# Sequence edits in a nanobody designed against the ribonuclease P protein component

Target, the ribonuclease P protein component from Bacillota: MKKEYRVKKSQEFAEIMNYKKFYTCPSFAIYVKPRKEDHARVGISVGKKMGKAVVRNKIKRQVRMMVQDIYSFEEKFDTIILVRVKYHEENYINNKKLLERLVKKVKI

Starting nanobody binder (VHH, numbered sequentially along the chain): QLQLVESGGGLVQAGGSLRLSCTASGSTIIMGWFRQGPGKEREFVAYIIVDTDDTYYADSVKGRFTISRDNAKNTLYLQMNSLKSEDTAVYYCAAIAEGMGYGAVWGKGTRVTVSS

In silico complex, binder last:
Amino acid sequence: MKKEYRVKKSQEFAEIMNYKKFYTCPSFAIYVKPRKEDHARVGISVGKKMGKAVVRNKIKRQVRMMVQDIYSFEEKFDTIILVRVKYHEENYINNKKLLERLVKKVKI
Amino acid sequence: QLQLVESGGGLVQAGGSLRLSCTASGSTIIMGWFRQGPGKEREFVAYIIVDTDDTYYADSVKGRFTISRDNAKNTLYLQMNSLKSEDTAVYYCAAIAEGMGYGAVWGKGTRVTVSS
């Protein structure tokens, strides 16, 4: 994902507290703020207790694929996506629909 | 609207311990603590991801502070041990609420003073 926005776990909450708006559903929470570059940036956060490293890396790859299909990167906002425990209870297609619905609700 | 109520601040000697509490009025996704010392910017202390109980700490407090949460009471805790004078600050509970909102929620803060 060429427009990836990475945040250290120890800094994540401080960064999230600077974001202006949030939107949630069972599998995701997204935090948005006005972008600073000439393109949108997207960060993906998967907590340690979401699973072993192999599982967490699989989740990150899946969500990156969803982001590539959902975002044009011309959006006027930067996004952090937190993957929630309910992600495990949905298949890829349904999770992608949930994420797309959240992103479409964003008003900046 | 989500509300956060902190308690447990006070005066304590260096080397001592104190436990802060923060009760939330509704469902949260992330809860944590910030602090602001005299003449300093507000700084991150610790946070917990509610559904996974993943915890994270600022380097300055690792090994001395423990964040935890009681789901039944909807209450966040910060156990502060081996307190130092530089821990003197107003401590703020902060949270991200479940649902749609315009930002994070802050408590009013609770003062901690560490005397030498």

All structures and binding outcomes described here were computational predictions, not measurements.

Round 1. D53E in CDR2 and Y102R in CDR3 were applied together to the starting design, which served as the initial reference. The backbone of binder Asp53 had hydrogen-bonded to target Lys49, and binder Tyr102 had rested against target Lys21. The variant ranked better and became the reference. Glu53 formed a salt bridge with target Lys49, while Arg102 made a backbone-to-backbone hydrogen bond with target Phe22, a strand residue. The longer reach of glutamate or the added strand pairing may have helped, but neither edit was tested alone.

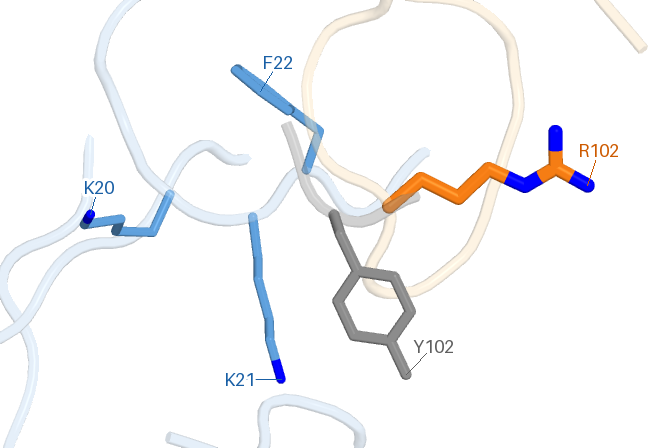
Y102R beside target Lys20, Lys21 and Phe22, with the old side chain in gray, the new one in orange and target residues in blue. Here and below, any dashes link polar atoms that lie close in one sampled model; the text counts only contacts that most of the models share.

Round 2. D54K in CDR2 was combined with I96L in CDR3. Binder Asp54 had touched target Gly47 and Lys48 and hydrogen-bonded to the Lys48 backbone, and binder Ile96 had lain against target Met17, Phe22 and Tyr31. The pair scored far below the reference and was dropped. Lys54 retained only the Gly47 contact, and Leu96 no longer reached Tyr31. A positive charge beside target Lys48 and Lys49 was probably unfavorable, although the altered branching of leucine could also have contributed.

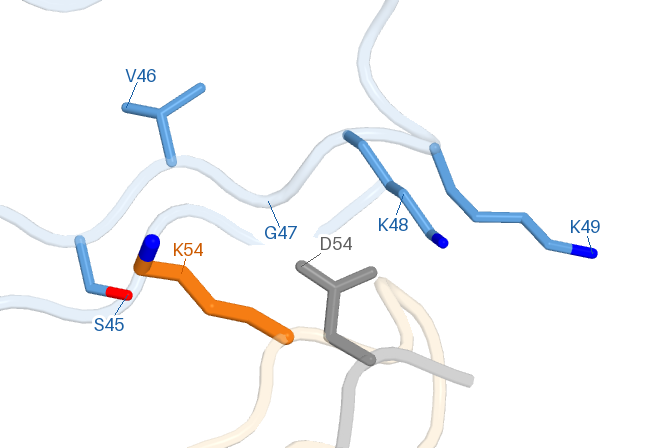
D54K alongside the target segment from Ser45 to Lys49.

Round 3. G101V replaced a CDR3 glycine whose backbone had hydrogen-bonded to that of target Phe22. This edit was predicted to diminish binding greatly and was not kept. The binder could no longer be placed reliably on the target. Glycine tolerates close approaches and backbone angles that other residues do not, and the pairing may have depended on either property.

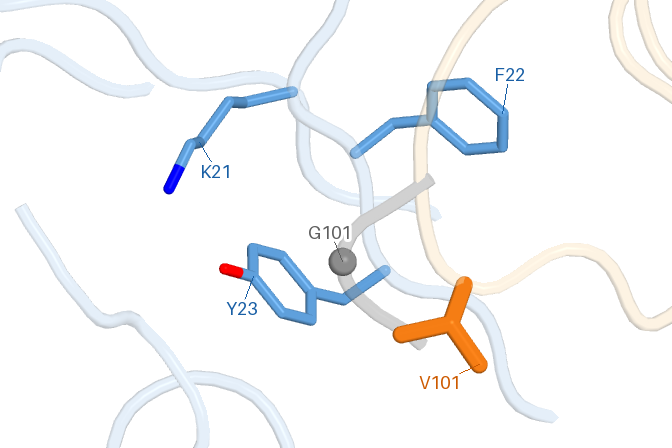
G101V with target Lys21, Phe22 and Tyr23.

Round 4. D51S altered a CDR2 aspartate that had touched target Val85 and hydrogen-bonded to its backbone. The variant ranked worse, leaving the reference unchanged. Ser51 only grazed Val85, and binder Ile29 lost contact with target Arg84. The shorter, neutral serine seemed unable to hold the same hydrogen bond.

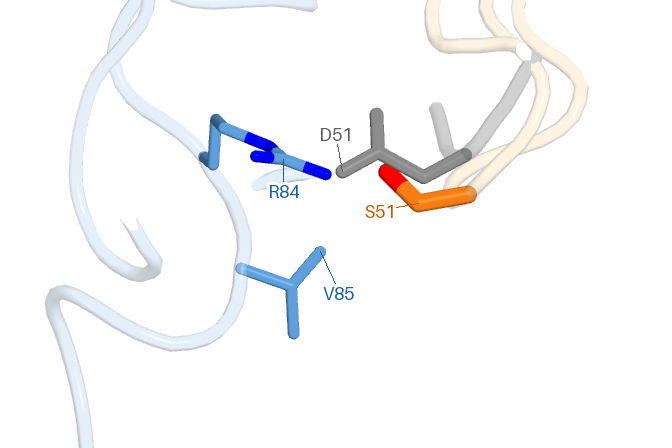
D51S near target Arg84 and Val85.

Round 5. G99R and G101P were introduced together in CDR3. Binder Gly99 had made backbone hydrogen bonds with target Thr24, and binder Gly101 had paired with the main chain of target Phe22. Scoring far below the reference, the variant was set aside. No dependable binding orientation emerged. Proline lacks an amide hydrogen and arginine adds considerable bulk, so either could have disturbed the pairing with the target strand.

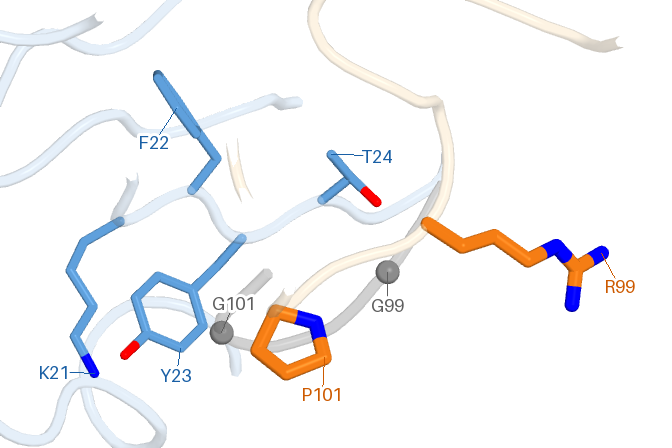
G99R and G101P along target Lys21, Phe22, Tyr23 and Thr24.

Round 6. G101P was made alone, at the binder glycine bonded to the backbone of target Phe22. It ranked far worse and was discarded. The position of the binder was again uncertain, showing that proline was disruptive without G99R. Its rigid ring and inability to donate a backbone hydrogen bond were plausible causes.

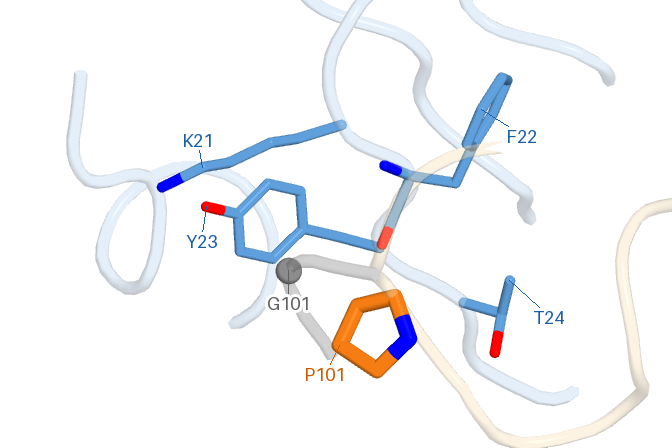
The G101P variant laid onto the earlier design's pose, with target Lys21 to Thr24.

Round 7. G32Y placed an aromatic side chain just after CDR1, where the binder glycine had made only marginal contact with target Met17. The edit was predicted to diminish binding and was not carried forward. Tyr32 hydrogen-bonded to the Met17 backbone and touched target Asn18. However, binder Phe34 lost its contact with Met17, and binder Tyr47 lost both its hydrogen bond to the target Phe13 backbone and its contact with target Ile16. The new ring may have wedged the framework away from this helix, costing more than it added.

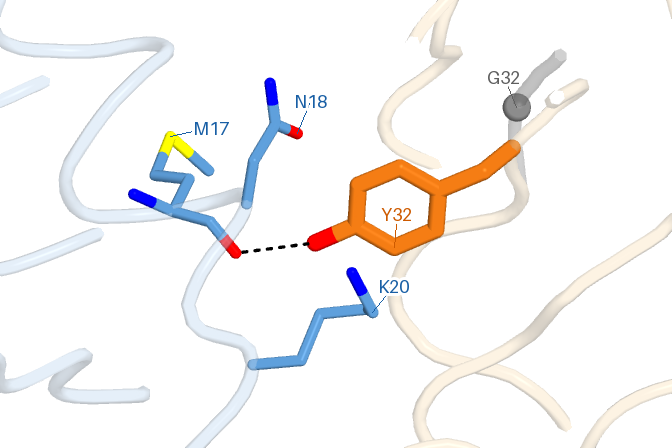
G32Y with target Met17, Asn18 and Lys20.

Round 8. G99L changed only the binder glycine whose backbone had hydrogen-bonded to target Thr24. The result scored far below the reference, which was retained. The modelled complex was too uncertain for contacts to be assigned. As at binder position 101, the close main-chain pairing probably required the small size or flexibility of glycine.

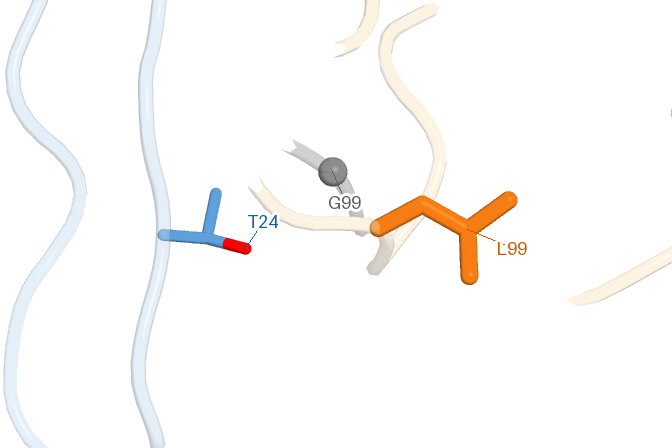
G99L next to target Thr24.

Round 9. T52Y in CDR2 was paired with G99E. Binder Thr52 had sat against target Lys49 and Met50, and binder Gly99 had supplied the backbone bonds to target Thr24. Together the edits ranked far worse, and neither was kept. Tyr52 preserved the threonine's contacts, extended to target Gly47, Arg84 and Val85, and hydrogen-bonded to the backbone of target Val83. Glu99 had no persistent partner. Given round 8, loss of the glycine was the likelier cause, though the effect of Tyr52 alone remained unknown.

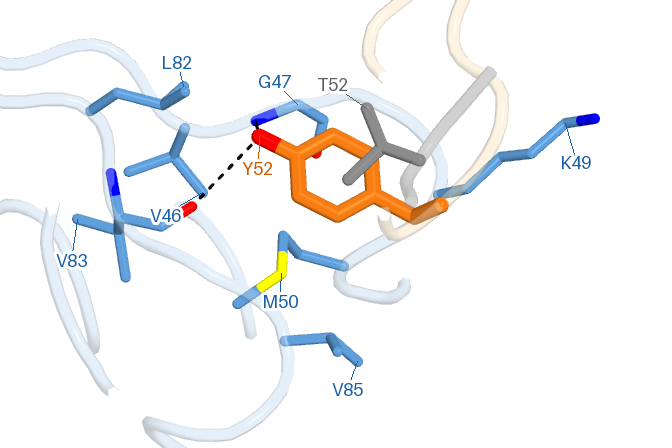
T52Y among target residues including Gly47, Lys49, Met50, Val83 and Val85.

Round 10. D51L put a hydrophobic residue of similar shape in place of the binder aspartate bonded to the backbone of target Val85. It was predicted to diminish binding sharply, and Asp51 stayed. Leu51 lay against target Leu82 and Arg84 instead of Val85. Contacts from binder Ile29, Thr52 and Asp54 to target Arg84, Met50 and Gly47, respectively, were also lost. Removing the polar anchor appeared to unsettle the neighboring CDR2 residues, which the new hydrophobic contact did not offset.

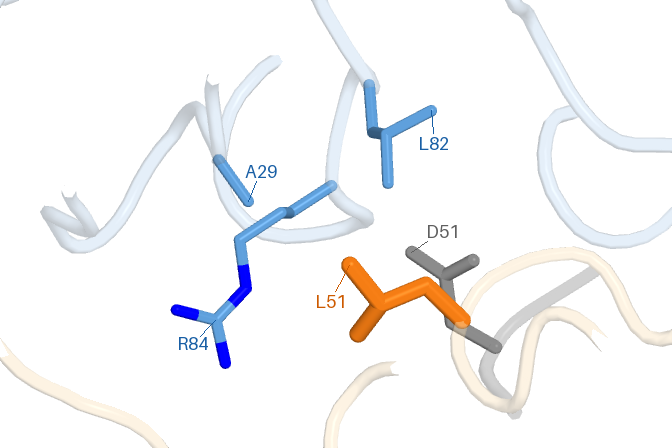
D51L with target Ala29, Leu82 and Arg84, the old binder laid onto the new pose.

Round 11. I29Q in CDR1 accompanied G99T. Binder Ile29 had touched target Thr24 and Arg84, and binder Gly99 had hydrogen-bonded to the same threonine. The combination ranked far worse and was abandoned. It gave no trustworthy arrangement of the two chains. Replacement of Gly99 could have been sufficient, so little could be inferred about glutamine at binder position 29.

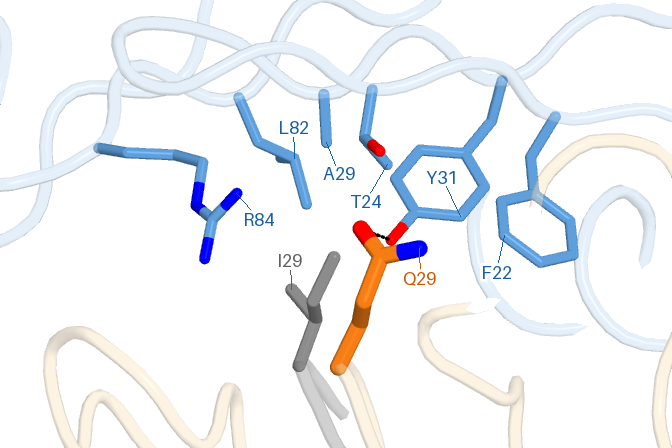
I29Q with target Phe22, Thr24, Ala29, Tyr31, Leu82 and Arg84.

Round 12. I29H exchanged the binder isoleucine lying against target Thr24 and Arg84 for histidine. This variant scored above the reference and replaced it. His29 kept both contacts, additionally reached target Ala29 and Tyr31, and hydrogen-bonded to Tyr31. Nearby, binder Ile30 traded target Met17, Tyr31 and Leu82 for Phe13, and binder Phe34 gained target Phe13 and Ala14. A flat ring able both to pack and to hydrogen-bond probably suited this partly polar sheet surface better than an aliphatic side chain.

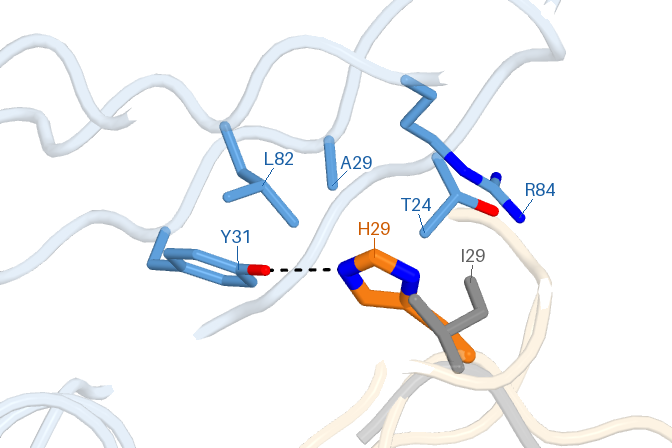
I29H with target Thr24, Ala29, Tyr31, Leu82 and Arg84.

Round 13. E98D and M100V shortened two CDR3 side chains. Binder Glu98 had formed a hydrogen bond with target Thr24 and a salt bridge with target Arg84, while binder Met100 had touched target Tyr23, Leu102 and Lys105. The edits were predicted to diminish binding greatly and were dropped. Asp98 kept the salt bridge but not the hydrogen bond, and Val100 reached only Tyr23. Side-chain length thus seemed to matter, although the loss could not be apportioned between the two positions.

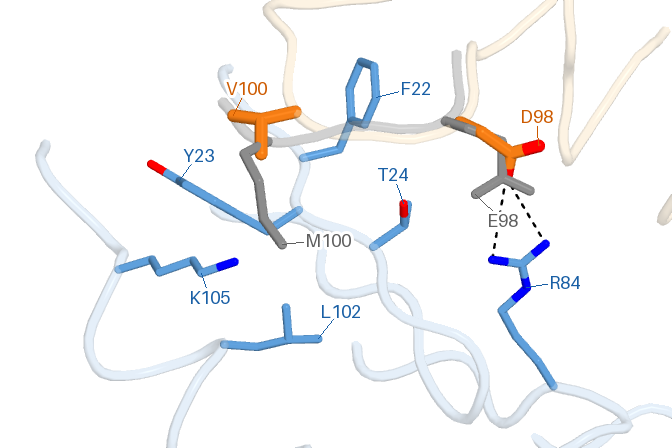
E98D and M100V with target Phe22, Tyr23, Thr24, Arg84, Leu102 and Lys105.

Round 14. D51V was made together with A97Q in CDR3. In the current reference, binder Asp51 had a salt bridge to target Arg84 as well as its interactions with target Val85, whereas binder Ala97 only brushed target Thr24. The variant ranked far worse and was not adopted. Its placement on the target was unreliable. Valine can make neither of the aspartate's polar bonds, a likely liability in light of round 10, but crowding by Gln97 could not be excluded.

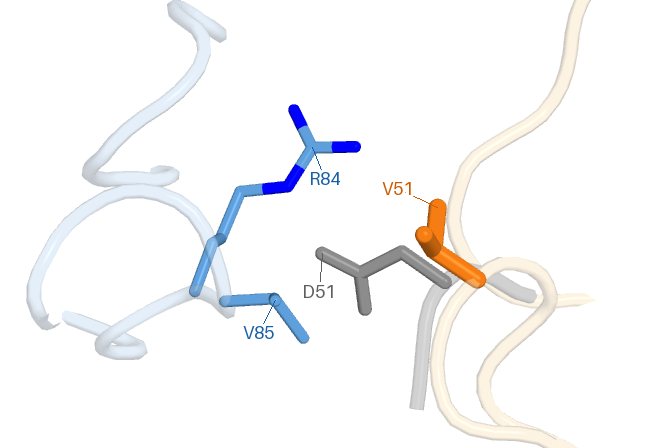
D51V near target Arg84 and Val85, the variant laid onto the earlier design's pose.

Round 15. G103R added a long, basic side chain at a CDR3 glycine that had scarcely touched target Lys20 and Phe22. The edit was predicted to boost binding, and the variant became the reference. Arg103 lay close to target Lys21, a pairing of like charges that did not explain the gain. Elsewhere, binder Tyr47 switched its hydrogen bond from the backbone of target Lys9 to that of Gln11, and binder Phe44 and Tyr56 lost target Ser10 and Lys9, respectively.

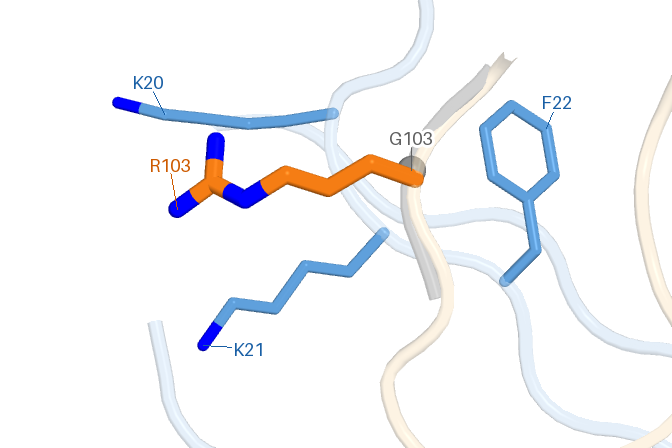
G103R beside target Lys20, Lys21 and Phe22.

Round 16. D51G removed the binder side chain that had bonded to target Arg84 and the backbone of target Val85. It scored below the reference and was not kept. Gly51 made no lasting contact with the target, so loss of the salt bridge and hydrogen bond was the simplest explanation. Glycine and serine may have cost less than leucine because neither forced a bulky nonpolar group into the site.

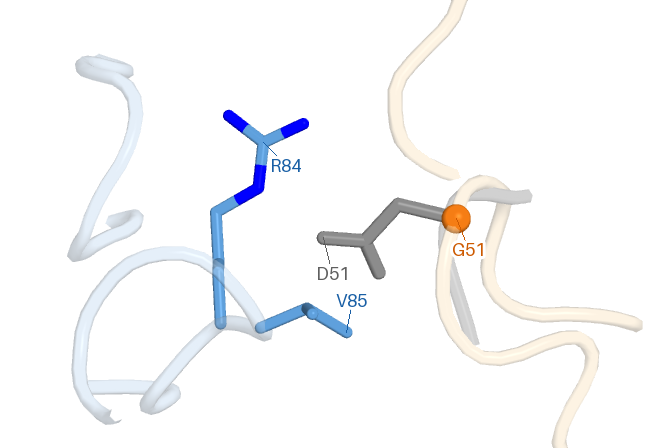
D51G near target Arg84 and Val85.

Round 17. Y56D replaced a binder tyrosine just beyond CDR2 that had only light contact with target Gln11, Gly47 and Lys48. The variant ranked far worse, and the reference stood. Asp56 found no stable partner, binder Tyr47 lost its bond to the Gln11 backbone, and binder Ala94 lost contact with target Phe13 and Met17. The tyrosine may have supported the surrounding framework surface despite contributing little direct contact.

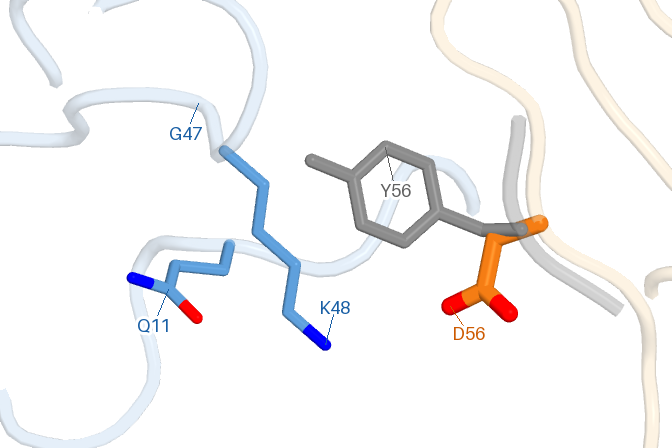
Y56D with target Gln11, Gly47 and Lys48.

Round 18. G101P was applied to the reference now carrying His29 and Arg103, in which binder Gly101 still paired with the backbone of target Phe22. The variant scored far below it and was discarded. As in round 6, no reliable complex was obtained, suggesting that the intervening edits had not relaxed the constraint on this backbone.

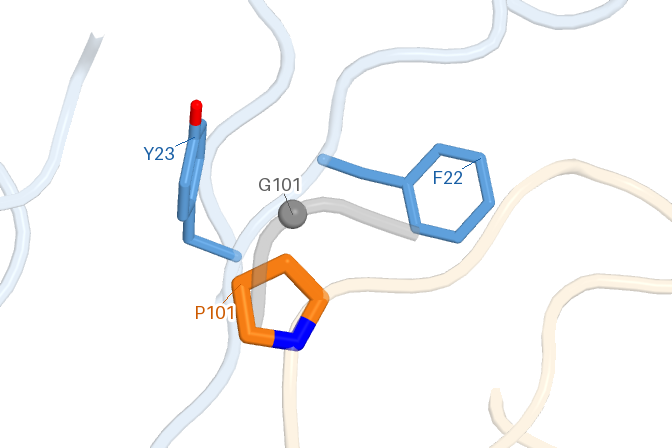
G101P beside target Phe22 and Tyr23.

Round 19. G101Y substituted a large aromatic residue for the same binder glycine, the backbone partner of target Phe22. It was predicted to diminish binding severely and was not retained. The binding orientation was again unresolved. That valine, proline and tyrosine fared alike pointed to a need for glycine itself, whether for its size or its conformational freedom.

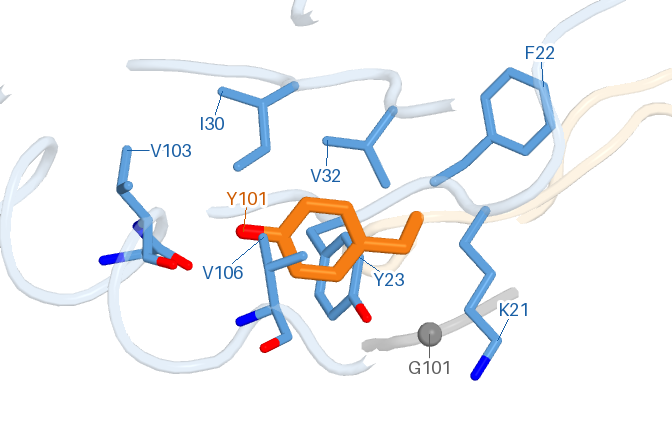
The G101Y variant laid onto the earlier design's pose, with target residues including Lys21, Phe22, Tyr23 and Leu102.

The best design overall was the reference established in round 15, carrying I29H, D53E, Y102R and G103R. It ranked far better than the starting design, and its interface was predicted with confidence.

Final binder sequence: QLQLVESGGGLVQAGGSLRLSCTASGSTHIMGWFRQGPGKEREFVAYIIVDTEDTYYADSVKGRFTISRDNAKNTLYLQMNSLKSEDTAVYYCAAIAEGMGRRAVWGKGTRVTVSS

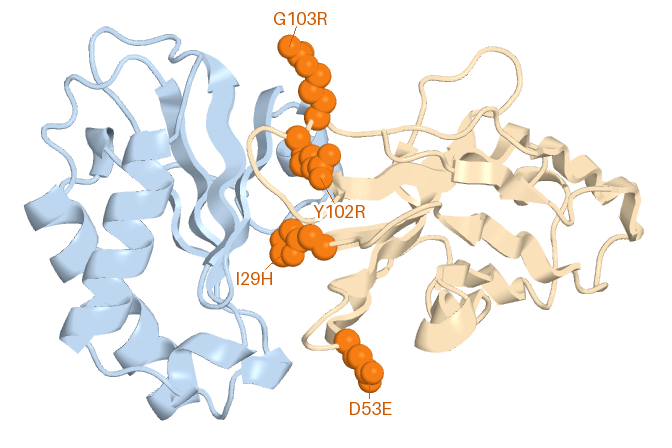
The whole final complex, with the target in pale blue, the binder in pale orange and side chains that differ from the start as orange spheres.

Taken together, the predictions favored a binder whose CDR3 backbone paired with the target strand from Phe22 to Thr24, through binder Gly99, Gly101 and Arg102. Every variant that replaced either glycine ranked far worse. Long side chains were preferred alongside this pairing, with binder Glu98 reaching target Thr24 and Arg84 and binder Met100 reaching target Tyr23, Leu102 and Lys105, although these two were only edited jointly. Arginine was favored over glycine at binder position 103, for reasons the contacts left unclear.

Outside CDR3, the predictions favored histidine at binder position 29, a ring able to hydrogen-bond to target Tyr31, and an acidic CDR2 facing the target's basic residues. Binder Asp51, bonded to target Arg84 and Val85, was the best supported of these acids, while the evidence for binder Glu53 and Asp54 came from paired edits. Binder Ile30, Phe34, Phe44, Tyr47, Ala94, Ile96, Ala104 and Trp106 formed a largely hydrophobic cover over target Phe13 and Met17, though most were never varied. The changes the predictions argued against were any side chain at binder position 99 or 101, loss of the acid at 51 (especially to a bulky hydrophobic residue), a large ring at 32, and aspartate in place of Tyr56.